Interviewer: This site mixes greasy side chains with positive charges and exposed loop backbone, so a binder must cover hydrophobic surface without stranding polar groups. The target is a Cyclic-phosphate processing Receiver domain-containing protein from Sphingomonas.

Its sequence is: MPHRVRIFLDDEREPPLGKWLVARDATQFCALLRDYEPTIISFDHDLGCDKRGAELPSGQHCMRQLIEDAMDRPAAFEHLRMVVLHSANPVGRANMRGLLESAQRHGILPSARLVELPVTSHPLATWRIT

The starting nanobody, numbered sequentially along its chain, is: QVQLVESGGALVQPGGSLRLSCAASGFTFSNYDMRWYRQAPGKEREWVAAIGAGDGRTTYEDSVKGRFTISRDDARNTVYLQMNSLKPEDTAVYYCAAVDADDIEAVVFPEEHLHWGQGTQVTVSS

Computed backbone of the complex, before any changes:
């Protein structure tokens, strides 16, 4: 289907090479979930602040939206094979991991493989050379 | 079966230029991300440059930015590395590598899924 995409959620970084749709905030992320059928989603946690310094909705909020959308429209997410957590924030990663694993224990997104590749140890946005 | 054959390595003087080619076969070239790596004597192999399938976006290791240009010709199944302003530290065996941009695991773990060429020697010496 022409709507199968990879989604990179990050307020600052460029995605890895290849074809990625980029969401810079939660509003853009939710729009992409409505319009497309993702195969990979890679999550940051810290998505910045507004001009008054108030924190914008985080990657954790975006993970909750993914789970809710998958409950409401499961066919749209049947091809989601991999969920990557690229955030350097270990608390944010743990929270997002817990949300997804709990959803999967209840049969939500059961085929999505969770992979943690924090950018400080596993730079997803750059080539890893060995 | 995937085959990658590099060519164009030579001895050049500092400040010179060289163009490497990598001819690919055995796969749908336009679906693959293409990369150049190099390995200097006594050092580990390091990434140099990459060019994406589809959008053709390029990325470079910091020490070669502005001097090296990666490009691809999908009609000829070939990737190139134009190397300008060569320095003695660019001396290395240069390797072409390819990874399937449609393989979900290869997108996330590209280093574990690279196909490699045999390499071509570049020597920069006065």
């Amino acid at each position: 289907m022409p709507h199968r995409v990879r989604i990179f959620l990050d307020d600052e970084r460029e995605p890895p090479l290849g074809k990625w749709l980029v969401a810079r905030d939660a509003t853009q992320f939710c729009a992409l979930l409505r319009d497309y059928e993702p195969t990979i989603i890679s999550f940051d946690h810290d998505l910045g602040c507004d001009k008054r310094g108030a924190e914008l909705p985080s990657g954790q909020h975006c993970m909750r939206q993914l789970i809710e959308d998958a409950m409401d429209r499961p066919a749209a997410f049947e091809h989601l094979r991999m969920v990557v957590l690229h955030s350097a924030n270990p608390v944010g990663r743990a929270n997002m991991r817990g949300l997804l694993e709990s959803a999967q224990r209840h049969g939500i997104l059961p085929s999505a493989r969770l992979v943690e590749l924090p950018v400080t140890s596993h730079p997803l946005a750059t080539w890893r050379i060995t | 079966q995937v085959q990658l054959v590099e060519s164009g390595g030579a001895l050049v003087q500092p400040g010179g230029s060289l163009r490497l080619s990598c001819a690919a076969s055995g796969f749908t070239f336009s679906n693959y991300d293409m990369r150049w790596y190099r390995q200097a004597p006594g050092k580990e192999r390091e990434w140099v440059a990459a060019i994406g399938a589809g959008d053709g976006r390029t990325t470079y290791e910091d020490s070669v930015k502005g001097r090296f240009t990666i490009s691809r010709d999908d009609a000829r199944n070939t990737v190139y590395l134009q190397m300008n302003s060569l320095k003695p530290e660019d001396t290395a065996v240069y390797y072409c590598a390819a990874v399937d941009a449609d393989d979900i695991e290869a997108v996330v773990f590209p280093e574990e899924h690279l196909h490699w060429g045999q390499g071509t020697q570049v020597t920069v010496s006065s």

What kind of evidence do we have?

Designer: All structures and binding outcomes here are computed predictions, with no experimental measurement behind them. Each candidate is compared with the reference, the best design so far.

Interviewer: What do Gly52→Ser in CDR2, plus Pro110→Thr and Glu111→Asp in CDR3, do?

Designer: Predicted binding is greatly reduced. In the reference, Gly52 grazes target Leu17, while Pro110 and Glu111 rest against target Trp127 and Arg128, respectively. The candidate has no reliable placement, and the three effects cannot be separated.

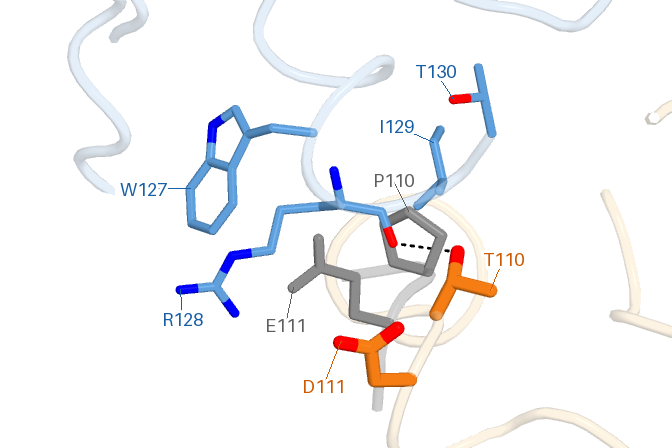
Pro110→Thr and Glu111→Asp near target Trp127 and Arg128, with old side chains gray, new ones orange and target residues blue. In every panel, a dashed line is a polar contact in that particular model; only those that persist from model to model count as bonds in the text.

Interviewer: And Ala101→Pro in CDR3?

Designer: The predicted effect is positive, making this the reference. Both residues hydrogen-bond to target Arg6 through their backbone, so proline may help by stiffening the loop. Elsewhere, binder Asn31 gains a hydrogen bond to target Lys19 and Val108 reaches target Trp127, while packing against target Trp20 and Leu117 is lost.

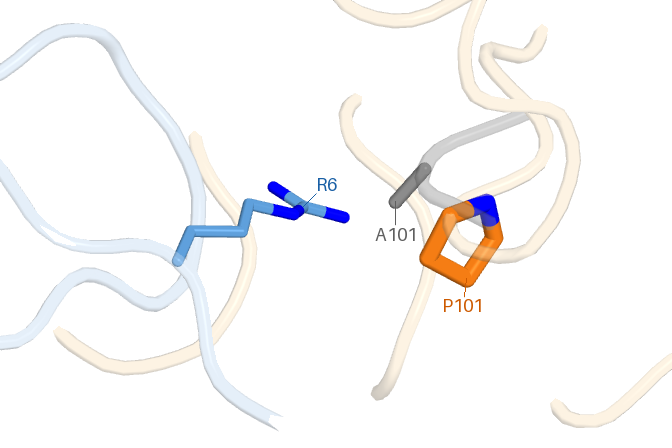
Ala101→Pro beside target Arg6.

Interviewer: What about Val108→Phe, further along that loop?

Designer: Predicted affinity falls sharply. Valine nestles against target Met82, Val84 and Trp127, whereas phenylalanine yields no dependable bound structure. Both are hydrophobic, so the ring is probably too bulky.

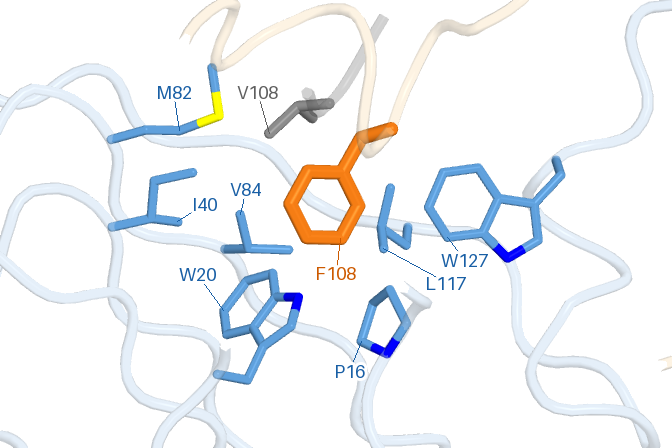
Val108→Phe among target Ile40, Met82, Val84 and Trp127.

Interviewer: How does its neighbour respond to Phe109→Tyr?

Designer: That candidate ranks worse. Phenylalanine lies against target Met82, Arg113 and Val115, but tyrosine keeps only Val115. The added hydroxyl may be awkward to accommodate on this largely nonpolar patch.

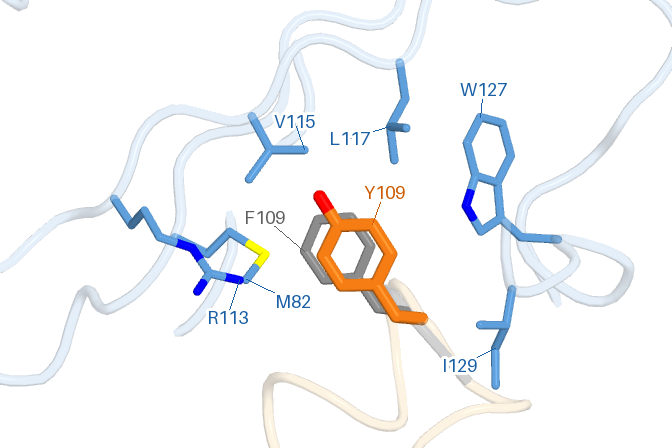
Phe109→Tyr with target Met82, Arg113 and Val115.

Interviewer: And Asn31→Lys in CDR1?

Designer: It is expected to be a much weaker binder. Asparagine hydrogen-bonds to target Lys19, and the substitution leaves the binding geometry uncertain. Repulsion between the two lysines is a plausible cause.

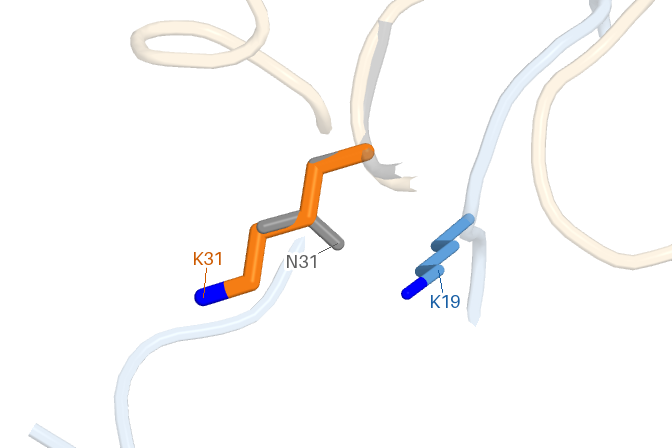
Asn31→Lys, overlaid on the reference pose, near target Lys19.

Interviewer: What happens with Pro110→Ile?

Designer: The predicted effect is strongly negative. Proline only brushes target Thr126 and Trp127 in this reference, yet isoleucine gives no convincing complex. Such light contacts explain little, though proline may be shaping CDR3.

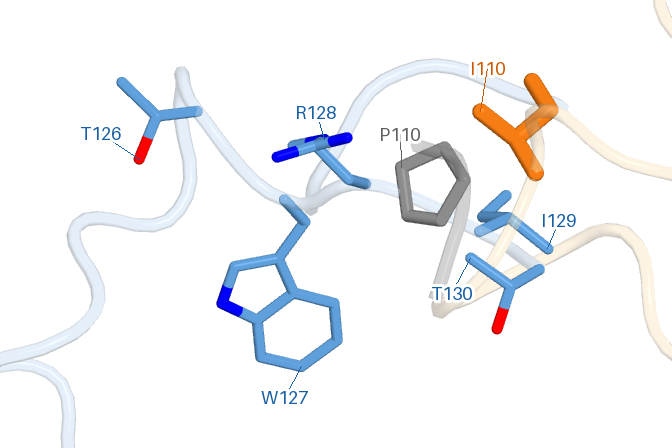
Pro110→Ile beside target Thr126 and Trp127.

Interviewer: Suppose all three loops change, with Asp33→Ala, Ala53→Leu and Pro101→Arg?

Designer: This ranks far worse. Beforehand, Asp33 leans on target Leu17, Ala53 skims target Gly18 and Pro101 bonds to target Arg6. Afterwards, the nanobody cannot be placed reliably. The new arginine could repel Arg6, but either other substitution might be responsible.

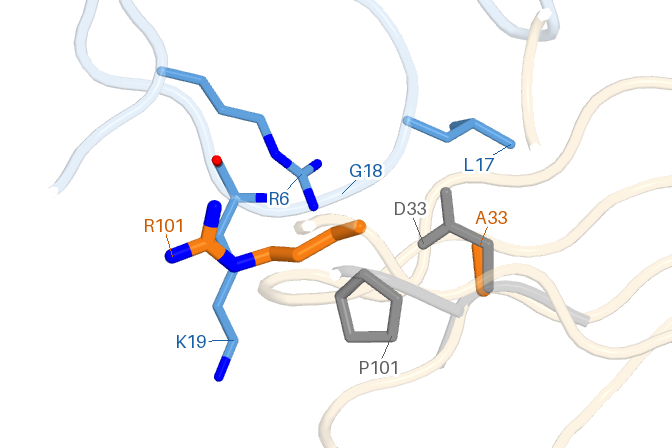
Pro101→Arg and Asp33→Ala, overlaid on the reference pose, near target Arg6 and Leu17.

Interviewer: How about Thr59→Asn in CDR2, with Pro101→Ala and Ile104→Pro in CDR3?

Designer: Predicted binding is improved, and all three carry forward. Position 59 moves its contact from target Ala125 to Leu17, while alanine keeps the backbone bond to target Arg6. Pro104 retains target Ile40 and Arg81 and trades Met82 for Thr39.

Binder Asp55 and Val108 also gain contact with target Gly18 and Ile40, respectively, while Asn31 and Asp33 lose their partners. Proline may suit the turn at 104, but no substitution earns the credit alone.

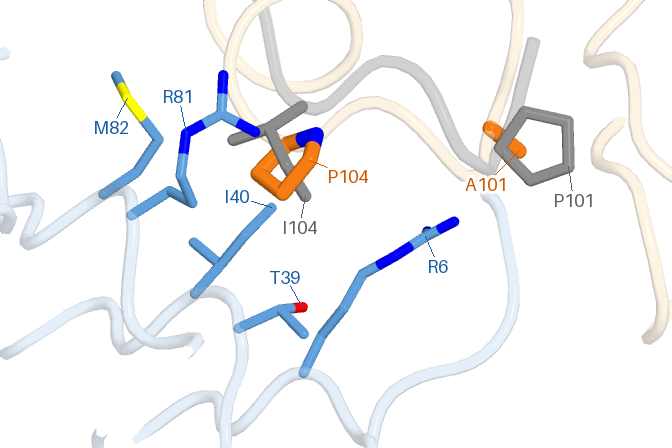
Ile104→Pro and Pro101→Ala with target Arg6, Thr39, Ile40 and Arg81.

Interviewer: What does Ala101→Ser do?

Designer: Predicted binding is essentially unchanged, so the reference keeps alanine. Serine makes the same hydrogen bond to target Arg6, consistent with a backbone interaction that several compact residues can supply.

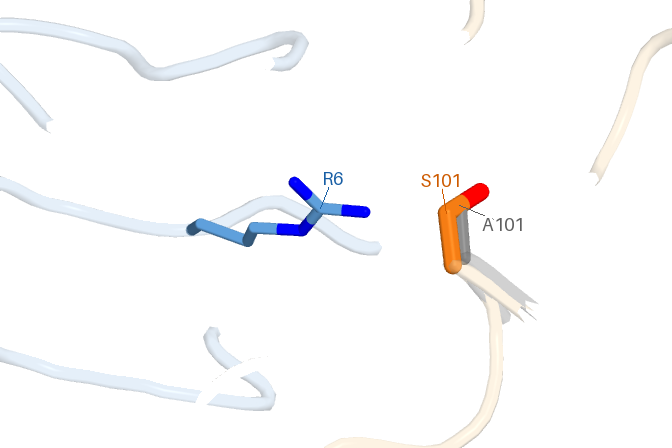
Ala101→Ser next to target Arg6.

Interviewer: And Ile51→Leu, Arg57→Lys and Thr58→Met, all in CDR2?

Designer: Predicted affinity falls. Arg57 hydrogen-bonds to the backbone of target Pro15 and Pro16 and lies along Pro15 and Leu17, whereas lysine merely grazes the latter pair. Positions 51 and 58 lose faint contacts with target Leu17, Asn59 leaves it too, and Phe109 swaps target Arg113 for Leu117. Lysine keeps the charge but lacks arginine's broad array of hydrogen-bond donors, a likely factor that this combination cannot isolate.

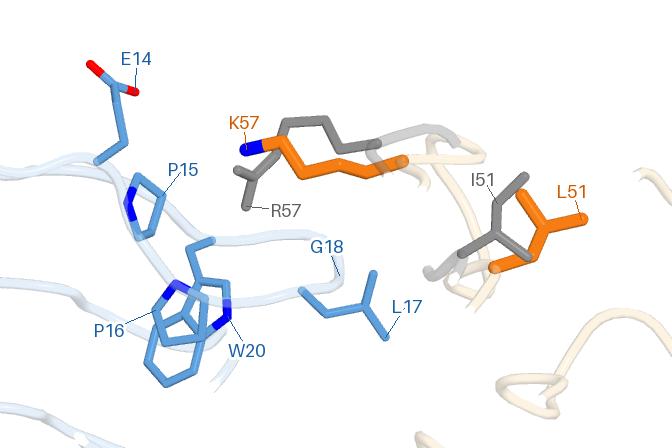
Arg57→Lys and Ile51→Leu near target Pro15, Pro16 and Leu17.

Interviewer: What about Thr58→Leu alone?

Designer: Predicted binding is reduced. Either residue only skims target Leu17, but binder Arg57 and Asn59 stop packing there, and Asp55 leaves target Gly18. Threonine may help position the surrounding loop.

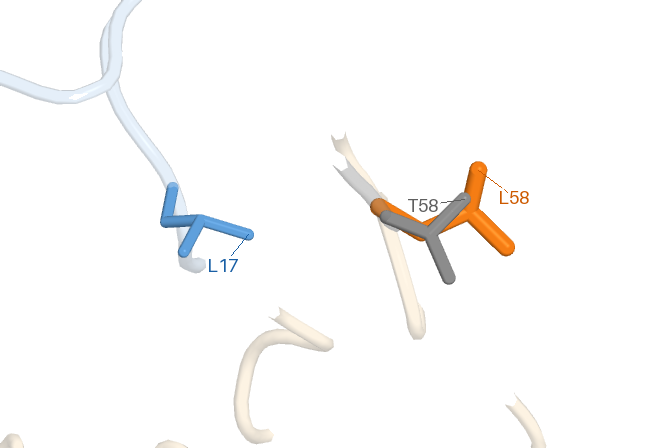
Thr58→Leu beside target Leu17.

Interviewer: How do Asn59→Thr, Glu105→Asp and Phe109→Asp fare?

Designer: They rank far worse together. In the reference, Asn59 meets target Leu17, Glu105 touches target Met82 and forms a salt bridge with Arg113, and Phe109 covers target Met82, Arg113 and Val115. No trustworthy arrangement emerges for the candidate. Shortening the acid could strain the bridge, and replacing the ring probably sacrifices hydrophobic burial.

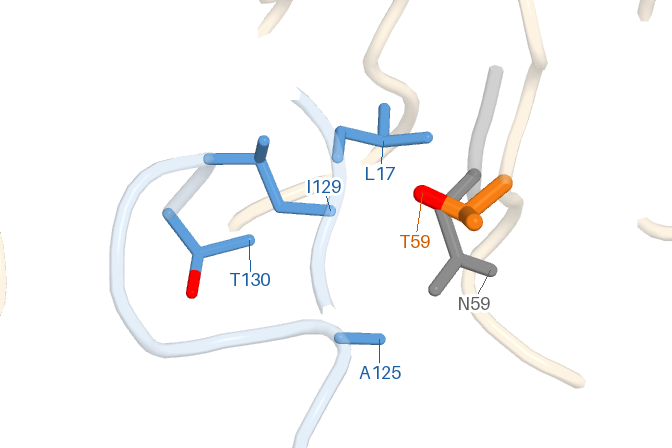
Asn59→Thr with target Leu17 and Ala125.

Interviewer: And Asn59→Thr with Pro104→Ile and Pro110→Val?

Designer: Predicted affinity falls steeply. The reference has Asn59 on target Leu17, Pro104 on target Thr39, Ile40 and Arg81, and Pro110 just reaching target Thr126. The candidate's contacts are unresolved. Because Thr59 and Ile104 appear in earlier references, suspicion falls on losing Pro110, echoing the isoleucine result there.

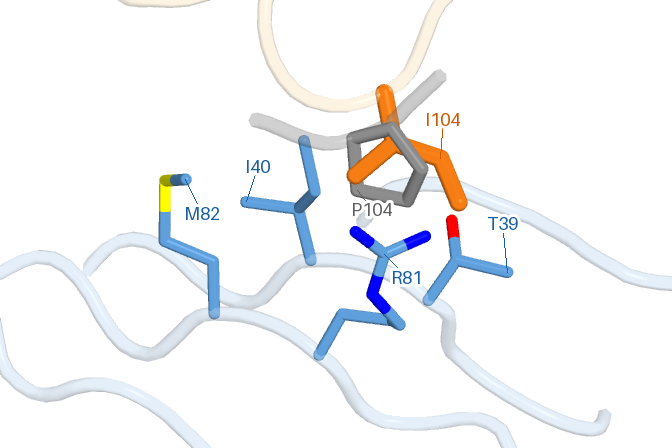
Pro104→Ile among target Thr39, Ile40, Arg81 and Met82.

Interviewer: What follows from Asp33→Ser, Ala50→Leu and Asp55→Tyr?

Designer: A much weaker binder is expected. In the reference, Asp33 has no stable partner, while in CDR2 Ala50 brushes target Leu17 and Asp55 rests on target Gly18. The two larger side chains might crowd that loop, but without a credible bound structure the cause stays open.

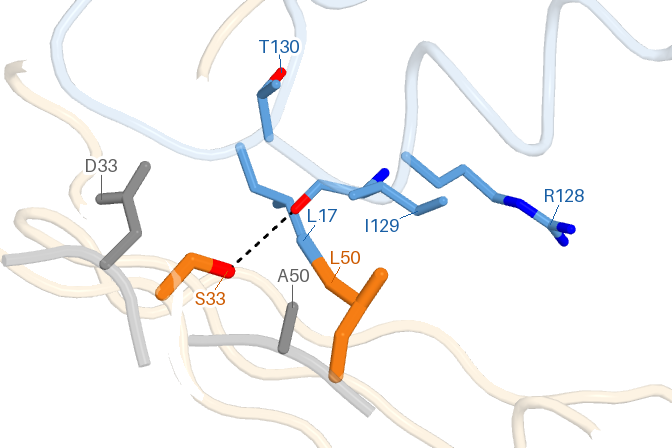
Ala50→Leu and Asp33→Ser near target Leu17 and Ile129.

Interviewer: What does Phe109→Asp do by itself?

Designer: The predicted effect is large and negative. The ring's packing against target Met82, Arg113 and Val115 gives way to a glancing contact with Arg128. Binder Asp55, Asn59 and Val108 also lose contacts. Even with arginines nearby, a carboxylate appears unable to replace a hydrophobic ring.

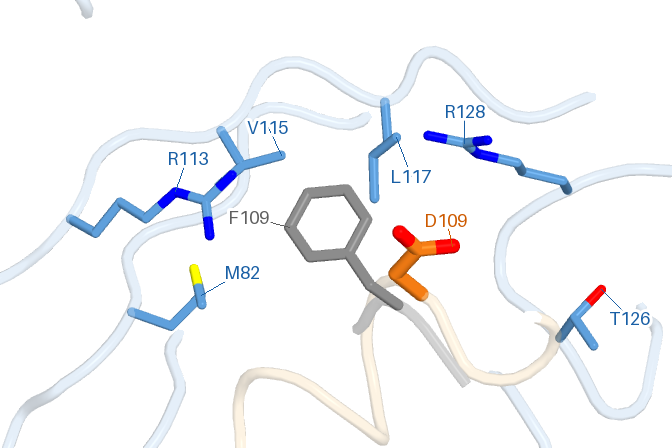
Phe109→Asp with target Met82, Arg113, Val115 and Arg128.

Interviewer: And Asp33→Asn in CDR1?

Designer: Predicted affinity rises, and this becomes the reference. Where aspartate has no lasting contact, asparagine sits against target Leu17 and hydrogen-bonds to its backbone. The similarly sized amide is neutral and can donate a hydrogen bond, which probably suits this loop. Binder Asp102 gains a salt bridge with target Arg6 and Val107 regains target Trp20, although Asp55 and Asn59 lose their packing.

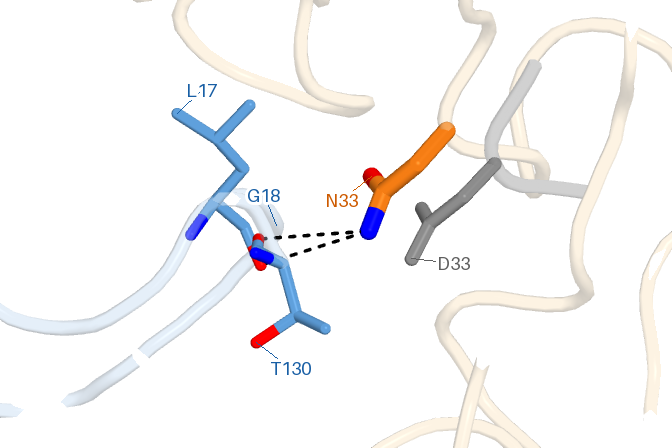
Asp33→Asn beside target Leu17 and Gly18.

Interviewer: Which design is best overall?

Designer: That one, carrying Asp33→Asn, Thr59→Asn and Ile104→Pro. It ranks far better than the start, and its interface is predicted with confidence.

Its sequence is: QVQLVESGGALVQPGGSLRLSCAASGFTFSNYNMRWYRQAPGKEREWVAAIGAGDGRTNYEDSVKGRFTISRDDARNTVYLQMNSLKPEDTAVYYCAAVDADDPEAVVFPEEHLHWGQGTQVTVSS

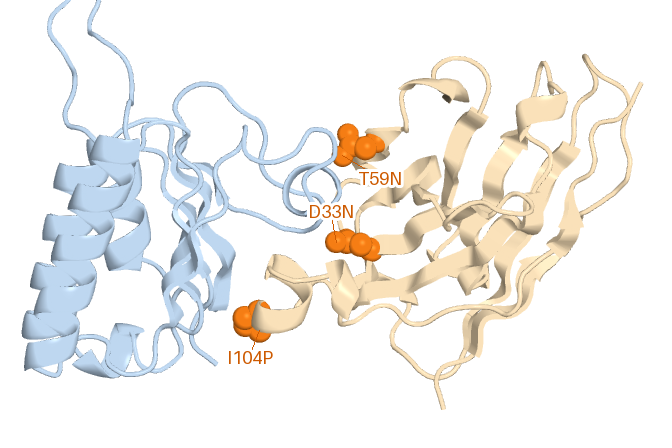
The whole final complex, with the target pale blue, the binder pale orange and side chains that differ from the start as orange spheres.

Interviewer: So what does this target want from a binder?

Designer: The predictions favor a closely fitted, hydrophobic CDR3. That means compact Val108 against target Ile40, Met82, Val84 and Trp127, and the plain ring of Phe109 over target Met82, Arg113 and Val115. Binder Pro104 and Val107 extend the patch, while Pro110 probably maintains the loop's shape. Around it, acidic Asp102 and Glu105 pair with target Arg6 and Arg81 in the final model, and binder Arg35 and Trp47 cover target Ile129.

Along the target backbone from Pro15 to Leu17, they favor hydrogen-bond donors: a neutral amide at binder position 33 and arginine at 57, with threonine kept at 58. Position 101 accommodates alanine, serine or proline. They disfavor extra bulk at 108, a hydroxyl or negative charge at 109, lysine at 31 and replacing the proline at 110.